# A nanobody against the strand face of GrlR

The binder covers a surface of β-strands and adjoining loops on GrlR, an Acetobacter protein annotated as a negative regulator of type III secretion. Here, exposed aliphatic side chains lie among glycines, serines and charged residues.

Target sequence, possibly a single domain: MHMEDGLYAVNFSTANDSGSGVFYVRNNIIRGGDSGMAYFGSYSEDQNGNILGVLRISTHDSSVTSVFGPQAKDFDLIVKGQHNSGNLNLTAIAPDLGNASMKITGRRLLG

Starting nanobody (VHH): DVQLVESGGGLVQPGGSLRLSCAASGDTSGIRIMGWYRQAPGKQRELVATILGEDYTLYADSVKGRFTISRDNAKNTVYLQMNSLRPEDTAVYYCNAFAFTSSGTIAEYWGQGTLVTVSS

Here is the predicted structure of the unmutated complex.
């Protein structure tokens, strides 16, 4: 079952910090954010729910610190993992931040 | 704007090989994901292969071990090497790209498609 269009809640964590946000999926394009960051990106999904994507993360509130620390303001994430029935289990890597990694879990919200 | 032009389709016998190319032109600096989809008559378009950066790839199960996606970033071109072709690979193959635009958004682009026919 491919990812449906709609709103998703996500939780993300690194070794030292965690956070949460929301994003909207439409036609394999992602737009979303949290209290400090905006997310823009896209992804491909195969028949087994494997995900490969890219997200551009940009700061919209400089008073809020990224889970990657205060120096991480605008960066790209390479995202890989699994979608299953509206649930996401993903790993992201920030190549421009020394390949820092992040775990992402998510679920589709019903409205 | 980004424009995608496919080439390399044609008629080939079962067991044969073809190499598809997709050249991107226009505002190509924002391209991150490129890939190949295919659509056979009466079927939905399906992912064949996608590539992100240099080494991150995803393949449909039906083509693993037979098809290889690769990318020449200097030429903004993505390739699909198709080996051991089977009649069920017959389809129109479409190039796809997602690119961050100069206006700060992300957009999806499609080529016009190239026909691959695998038949004796």
């Amino acid at each position: 079952m491919h990812m449906e269009d709609g709103l998703y809640a996500v939780n993300f964590s690194t070794a030292n910090d965690s956070g949460s946000g929301v994003f909207y999926v439409r036609n394999n394009i992602i737009r979303g954010g949290d209290s400090g960051m905006a997310y823009f990106g896209s992804y491909s999904e195969d028949q087994n729910g494997n995900i490969l994507g890219v997200l551009r993360i940009s700061t919209h509130d400089s008073s809020v610190t990224s889970v990657f620390g205060p120096q991480a303001k605008d960066f790209d994430l390479i995202v890989k993992g699994q979608h299953n029935s509206g649930n996401l289990n993903l790993t992201a890597i920030a190549p421009d931040l020394g390949n820092a990694s992040m775990k992402i879990t998510g679920r589709r919200l019903l409205g | 704007d980004v424009q995608l032009v496919e080439s390399g389709g044609g008629l080939v016998q079962p067991g044969g090989s073809l190499r598809l190319s997709c050249a991107a032109s226009g505002d190509t600096s924002g391209i991150r994901i490129m890939g190949w989809y295919r659509q056979a008559p009466g079927k939905q378009r399906e992912l064949v292969a996608t590539i992100l950066g240099e080494d991150y790839t995803l393949y449909a199960d039906s083509v693993k071990g037979r098809f290889t996606i690769s990318r020449d970033n200097a030429k903004n071109t993505v390739y699909l090497q198709m080996n051991s072709l089977r009649p069920e690979d017959t389809a129109v193959y479409y190039c796809n790209a997602f690119a961050f635009t100069s206006s700060g958004t992300i957009a999806e682009y499609w080529g016009q498609g190239t026909l691959v026919t695998v038949s004796s």

Numbering is sequential along each chain and follows no antibody scheme. All structures and outcomes come from computation, not experiment. Each trial makes replacements in the binder and is compared with the baseline, the best design so far.

## Trial 1: Y56→K/F100→W

Predicted affinity following Y56→K/F100→W falls sharply, and no reliable complex emerges. In the baseline, binder Y56 (CDR2) rests on target L52, I78 and K80, and binder F100 (CDR3) on target V54 and R56. Lysine may be repelled by target K80, or tryptophan may be too bulky; either could be responsible.

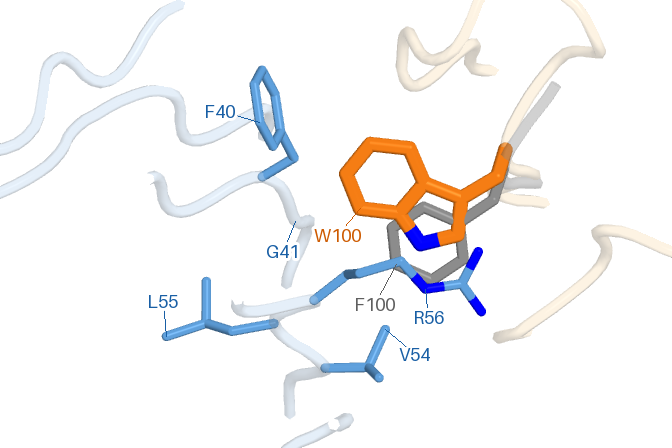
F100→W laid onto the baseline pose, with the old side chain gray, the new one orange, and target F40, G41, V54, L55 and R56 blue. Throughout, dashed lines are the polar contacts of just the one model drawn; only those that persist from model to model count as bonds in the text.

## Trial 2: I33→L/T50→E

For predicted binding, I33→L/T50→E is strongly detrimental, and the nanobody docks differently. Binder position 33 (CDR1) moves from target G53 and V54 to L52, V54 and I78. Binder T50 (CDR2) hydrogen-bonds to target S44, whereas the longer, charged glutamate merely grazes target I78.

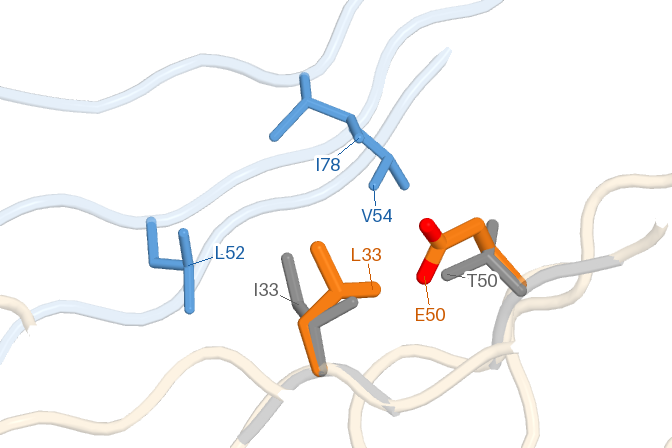
I33→L/T50→E near target L52, V54 and I78, with the old binder laid onto the new pose.

## Trial 3: L52→Y/F98→W

After L52→Y/F98→W, the binder likely binds far more loosely, with no dependable pose. Binder L52 (CDR2) normally meets a hydrophobic patch of target L52, V54 and I78, while binder F98 (CDR3) covers target N28, I29 and S42. Both replacements add bulk, so crowding at either site is plausible.

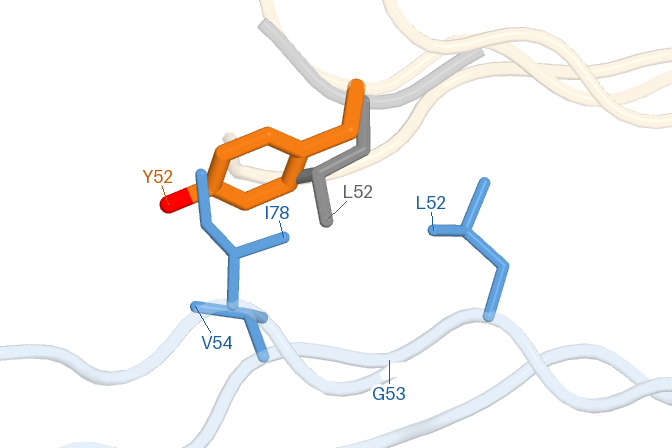
L52→Y laid onto the baseline pose beside target L52, G53, V54 and I78.

## Trial 4: L52→R/L58→I

Introducing L52→R/L58→I greatly decreases predicted affinity and leaves the docking unresolved. Arginine would bring a charge into the hydrophobic patch. Binder L58 (CDR2) lies across target S44, E45, D46, N50 and L52, where isoleucine's branching near the backbone might also fit poorly.

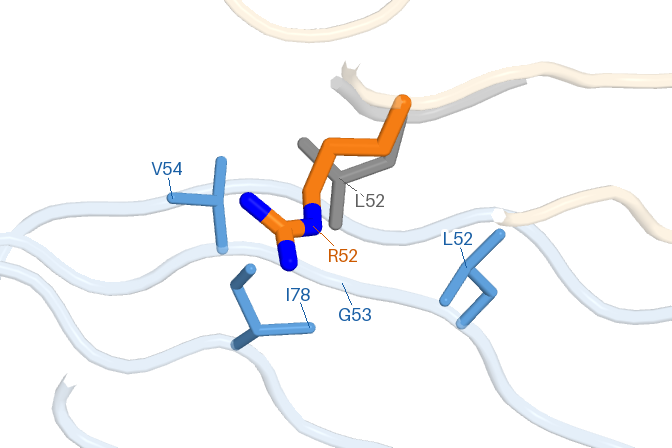
L52→R laid onto the baseline pose beside target L52, G53, V54 and I78.

## Trial 5: T50→Y/Y56→N

The predicted change in binding for T50→Y/Y56→N is a large decrease, with a different pose. Binder Y50 lies against target I78 instead of bonding to S44, and binder N56 hydrogen-bonds to target S42, away from the tyrosine's former partners. Both replacements of binder T50 accompany redocking, suggesting that its small hydroxyl side chain helps position the nanobody.

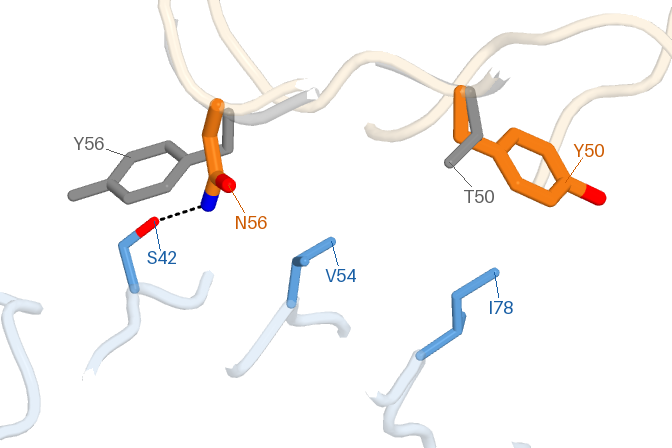
T50→Y/Y56→N near target S42, V54 and I78, with the old binder laid onto the new pose.

## Trial 6: I33→L

The interface after I33→L alone is predicted to be more stable, and this design becomes the baseline. The side chain trades target G53 and V54 for Y43 and L52, and binder F100 gains contact with target G41. Leucine branches farther from the backbone, which may let it settle better between the strands. In hindsight, the loss in trial 2 points to T50→E, alone or in combination.

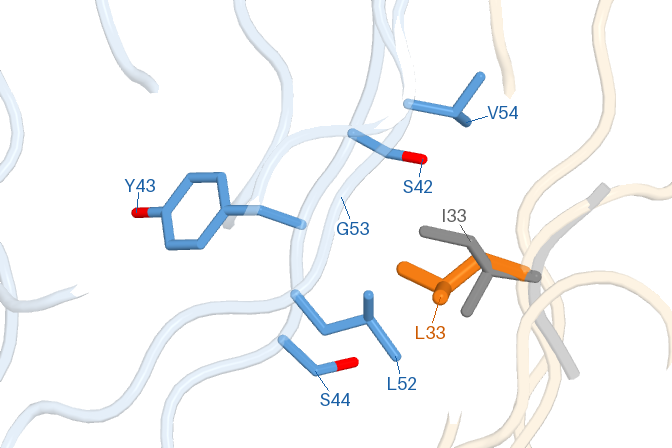
I33→L among target S42, Y43, S44, L52, G53 and V54.

## Trial 7: T105→D

Predicted affinity following T105→D holds about level, and the baseline stays. Binder T105 (CDR3) only brushes target R31, while aspartate forms a salt bridge with it. The cost of stripping water from both charges may cancel their attraction.

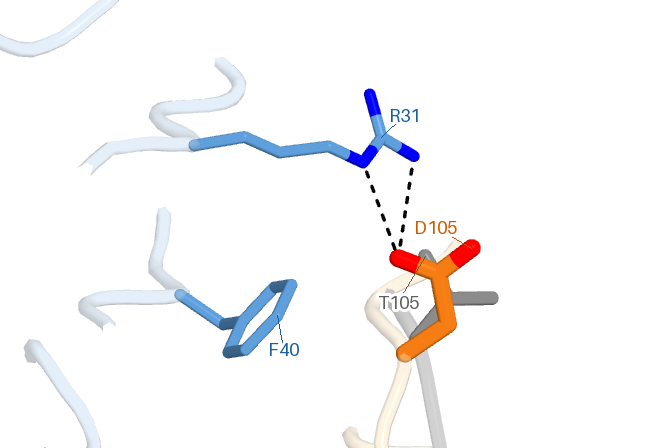
T105→D beside target R31 and F40.

## Trial 8: L33→I/F98→R

For modelled binding, L33→I/F98→R is detrimental. Binder I33 touches target S42 and V54 in place of Y43 and L52. Binder R98 keeps target N28 and hydrogen-bonds to S42 and the Y43 backbone, but loses I29. Binder D61 also approaches the like-charged target D46. Because the pair undoes trial 6, arginine's own effect is uncertain.

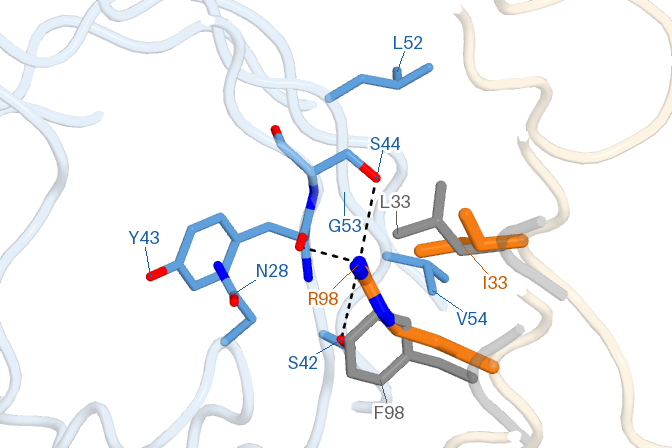
L33→I/F98→R among target N28, S42, Y43, S44, L52 and V54.

## Trial 9: T105→L

After T105→L, the binder likely binds as before, so the replacement is not kept. Leucine finds no lasting contact, and neighbouring binder I106 exchanges target S42 for F40. With threonine, aspartate and leucine faring alike, binder position 105 appears peripheral.

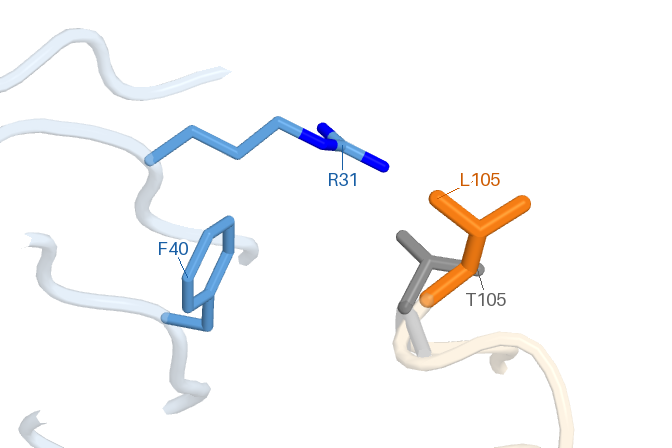
T105→L beside target R31 and F40.

## Trial 10: Y56→F/F98→V

Introducing Y56→F/F98→V decreases predicted affinity. Binder F56 retains target L52, I78 and K80, but binder V98 reaches only target S42, giving up N28 and I29. Binder F100 loses target F40 and G41, while binder L33 and L58 pick up target V54 and S44, respectively. Thinner CDR3 packing is the likelier cause, though neither replacement is isolated.

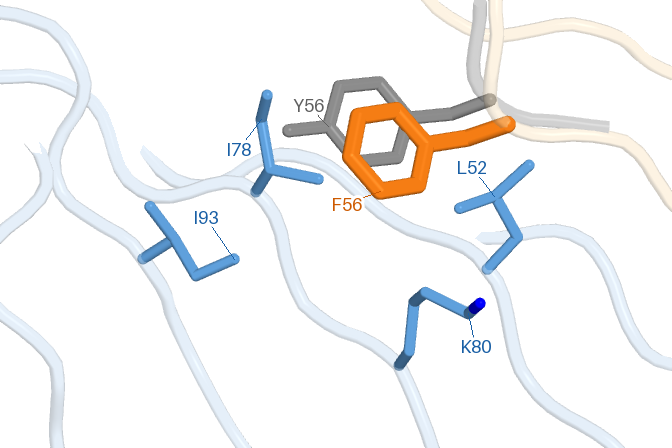
Y56→F beside target L52, I78, K80 and I93.

## Trial 11: Y56→N/F98→M

The computed change in binding for Y56→N/F98→M is a decrease. Binder N56 still touches target L52 and K80 and hydrogen-bonds to the latter, but loses I78. Binder M98, like valine, keeps only target S42. The new bond apparently cannot make up for the surface that two aromatic rings cover.

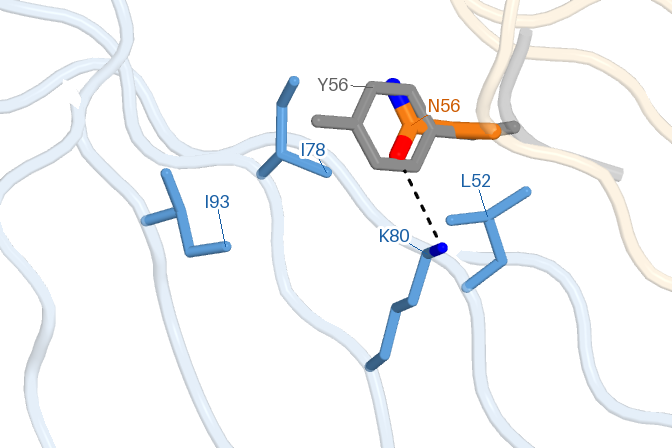
Y56→N beside target L52, I78, K80 and I93.

## Trial 12: L58→M

The interface after L58→M is plausibly as stable as before in the model, and leucine stays. Methionine keeps target D46, N50 and L52 and swaps I51 for S44 and E45, while binder L52 adds target G53. A flexible nonpolar chain of similar size seems to serve equally well.

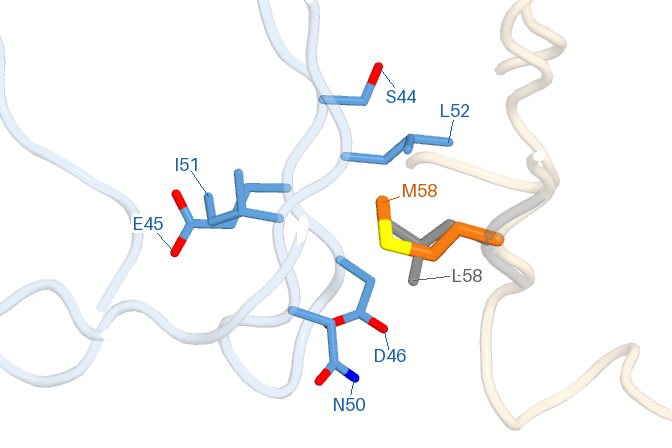
L58→M among target S44, E45, D46, N50, I51 and L52.

## Trial 13: L52→D/A107→K

Predicted affinity following L52→D/A107→K drops steeply, and no credible pose is found. Binder A107 (CDR3) has no persistent contact to lose. Suspicion therefore falls on aspartate, which would bury a charge against target L52, V54 and I78, although the lysine may contribute.

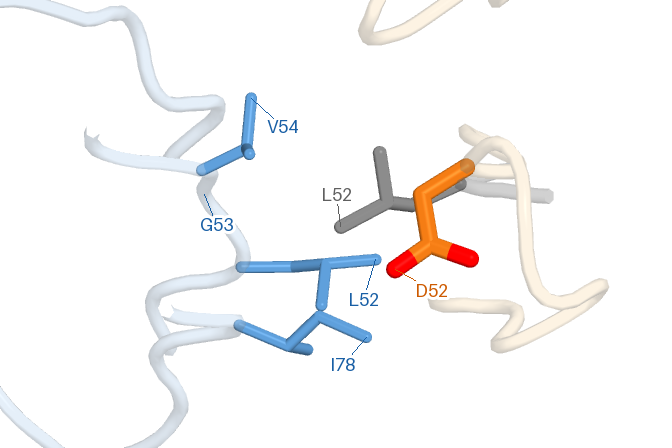
L52→D laid onto the baseline pose beside target L52, G53, V54 and I78.

## Trial 14: L33→Y/Y56→F

For predicted binding, L33→Y/Y56→F is highly detrimental. Binder F56 again preserves the tyrosine's contacts. Binder Y33 leaves target Y43 and L52 to touch V54 and hydrogen-bond to S42. Binder F98 shifts from target N28 to G41, binder I106 loses target S42, and binder D61 nears the like-charged target D46. A large ring at position 33 may be unsettling the surrounding packing.

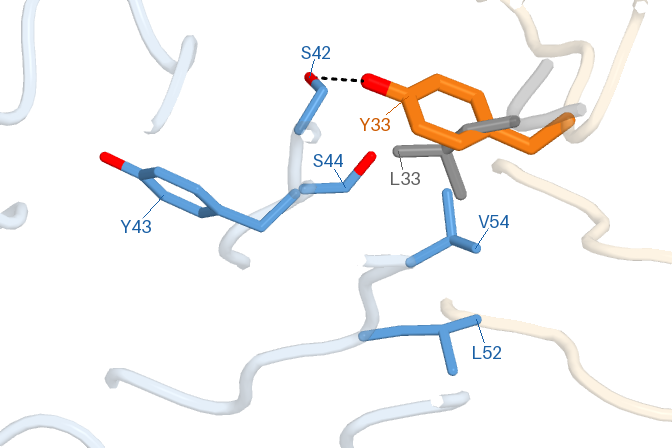
L33→Y among target S42, Y43, S44, L52 and V54.

## Trial 15: L33→I/I106→L

After L33→I/I106→L, the binder likely binds much more loosely and has no well-defined pose. Binder I106 (CDR3) normally sits on target I29, G41 and S42. The starting design docks with isoleucine at 33, so reversion alone seems insufficient; leucine at 106 may suit this flat spot poorly.

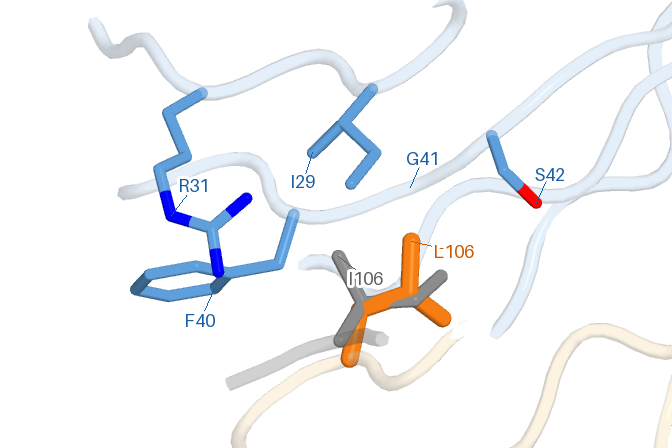
I106→L laid onto the baseline pose beside target I29, R31, F40, G41 and S42.

## Trial 16: A107→V

Introducing A107→V leaves predicted affinity essentially unchanged, and alanine is retained. Neither side chain makes steady contact with the target, so the added hydrophobic surface presumably goes unused.

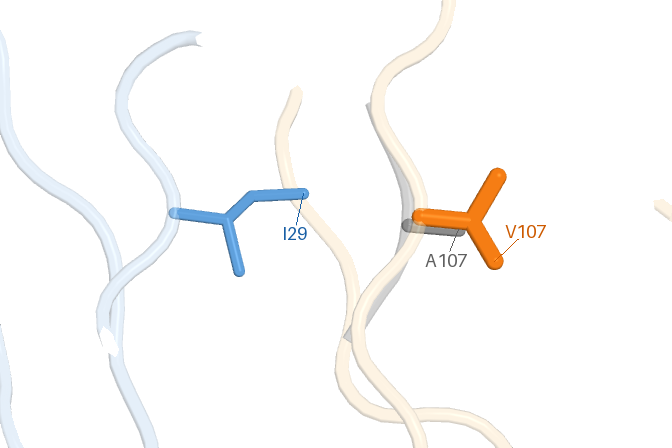
A107→V near target I29.

## Trial 17: I106→V/E108→Q

The predicted change in binding for I106→V/E108→Q is an increase, and both replacements join L33 in the baseline. Binder V106 keeps target I29 and G41, exchanges S42 for F40, and hydrogen-bonds through its backbone to target R31. Binder E108 (CDR3) only skims target N27, whereas glutamine bonds to that residue's backbone. Valine may let the loop sit closer, and the amide supplies a donor that glutamate lacks. Their shares of the gain are unknown.

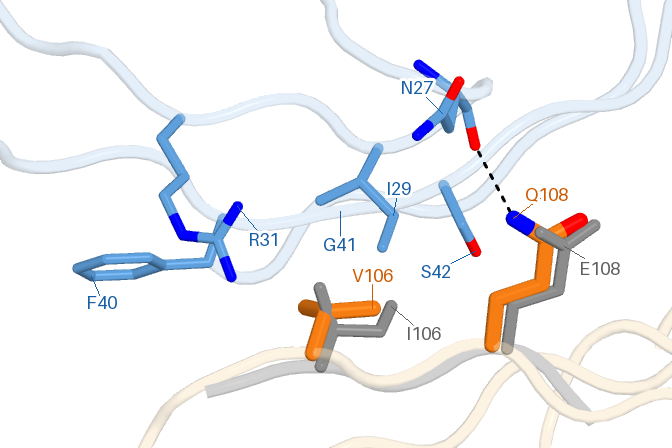
I106→V/E108→Q among target N27, I29, R31, F40, G41 and S42.

## Trial 18: L52→M/L58→E

The interface after L52→M/L58→E is predicted to be far less stable, and the pose shifts. Binder M52 keeps target I78 but trades L52 and V54 for P95. Binder E58 abandons the site around target D46, possibly repelled, and forms a salt bridge with target K80. Binder L33 slides off target S42 and Y43, and binder R32 pairs with target D96. These new charge pairs apparently do not repay the displaced packing.

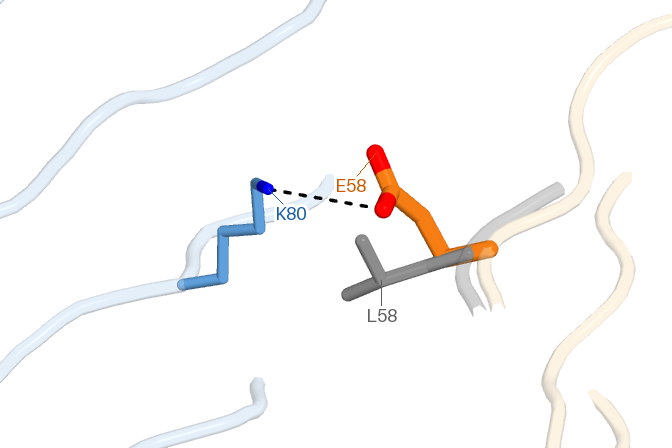
L58→E beside target K80, with the old binder laid onto the new pose.

## Trial 19: L33→N/L52→N

Predicted affinity following L33→N/L52→N decreases greatly. Binder N33 hydrogen-bonds to target S42 but loses Y43, and binder N52 scarcely reaches the hydrophobic patch. Binder T50 loses its bond to target S44, while binder E54 moves against target I78 and P95. Asparagine resembles leucine in shape, so the loss suggests that one or both sites need nonpolar surface.

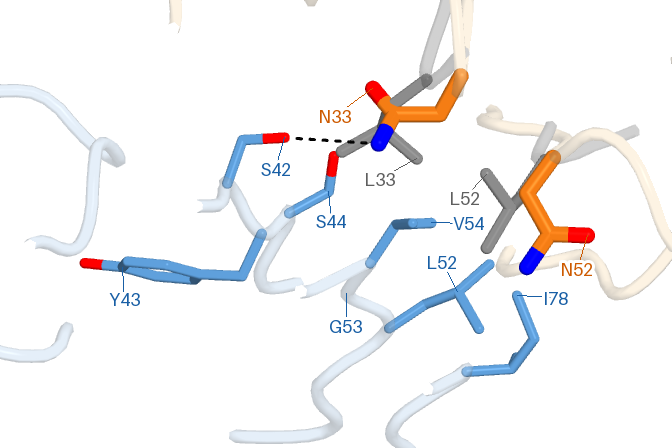
L33→N/L52→N among target S42, Y43, S44, L52, G53, V54 and I78.

## The resulting design

The best design overall is that of trial 17, carrying I33→L/I106→V/E108→Q. It is predicted to bind far better than the start, with a confidently modelled interface.

Final sequence: DVQLVESGGGLVQPGGSLRLSCAASGDTSGIRLMGWYRQAPGKQRELVATILGEDYTLYADSVKGRFTISRDNAKNTVYLQMNSLRPEDTAVYYCNAFAFTSSGTVAQYWGQGTLVTVSS

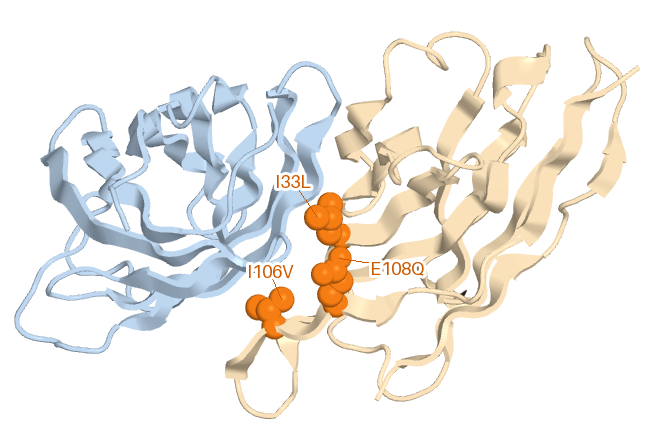
The final complex, with the target pale blue, the binder pale orange, and side chains that differ from the start as orange spheres.

## What this target wants

The predictions favor nonpolar coverage of target L52, V54 and I78, with leucine at binder 52 and an aromatic ring at binder 56. Leucine is preferred at binder 33, against target S42 and Y43, and leucine or methionine suits binder 58. Small, hydroxyl-bearing binder T50 provides a hydrogen bond to target S44.

In CDR3, they favor phenylalanine at binder 98, over target N28 and I29, and at binder 100, over target G41, V54 and R56. Compact binder V106 together with neutral Q108 suits the edge around target I29, R31 and N27. Binder positions 105 and 107 offer little with the residues tried. Binder R32 pairs with target D76, and framework E46 and D61 hydrogen-bond to target Q47 and N48, but their value is untested.

The predictions argue against charge or extra bulk at binder 50 and 52, large or polar residues at 33, acid at 58, and removing the rings at 56 and 98. These cautions rest on paired replacements, so individual blame remains an inference. Across the trials, a new hydrogen bond or salt bridge does not make up for lost packing in predicted binding.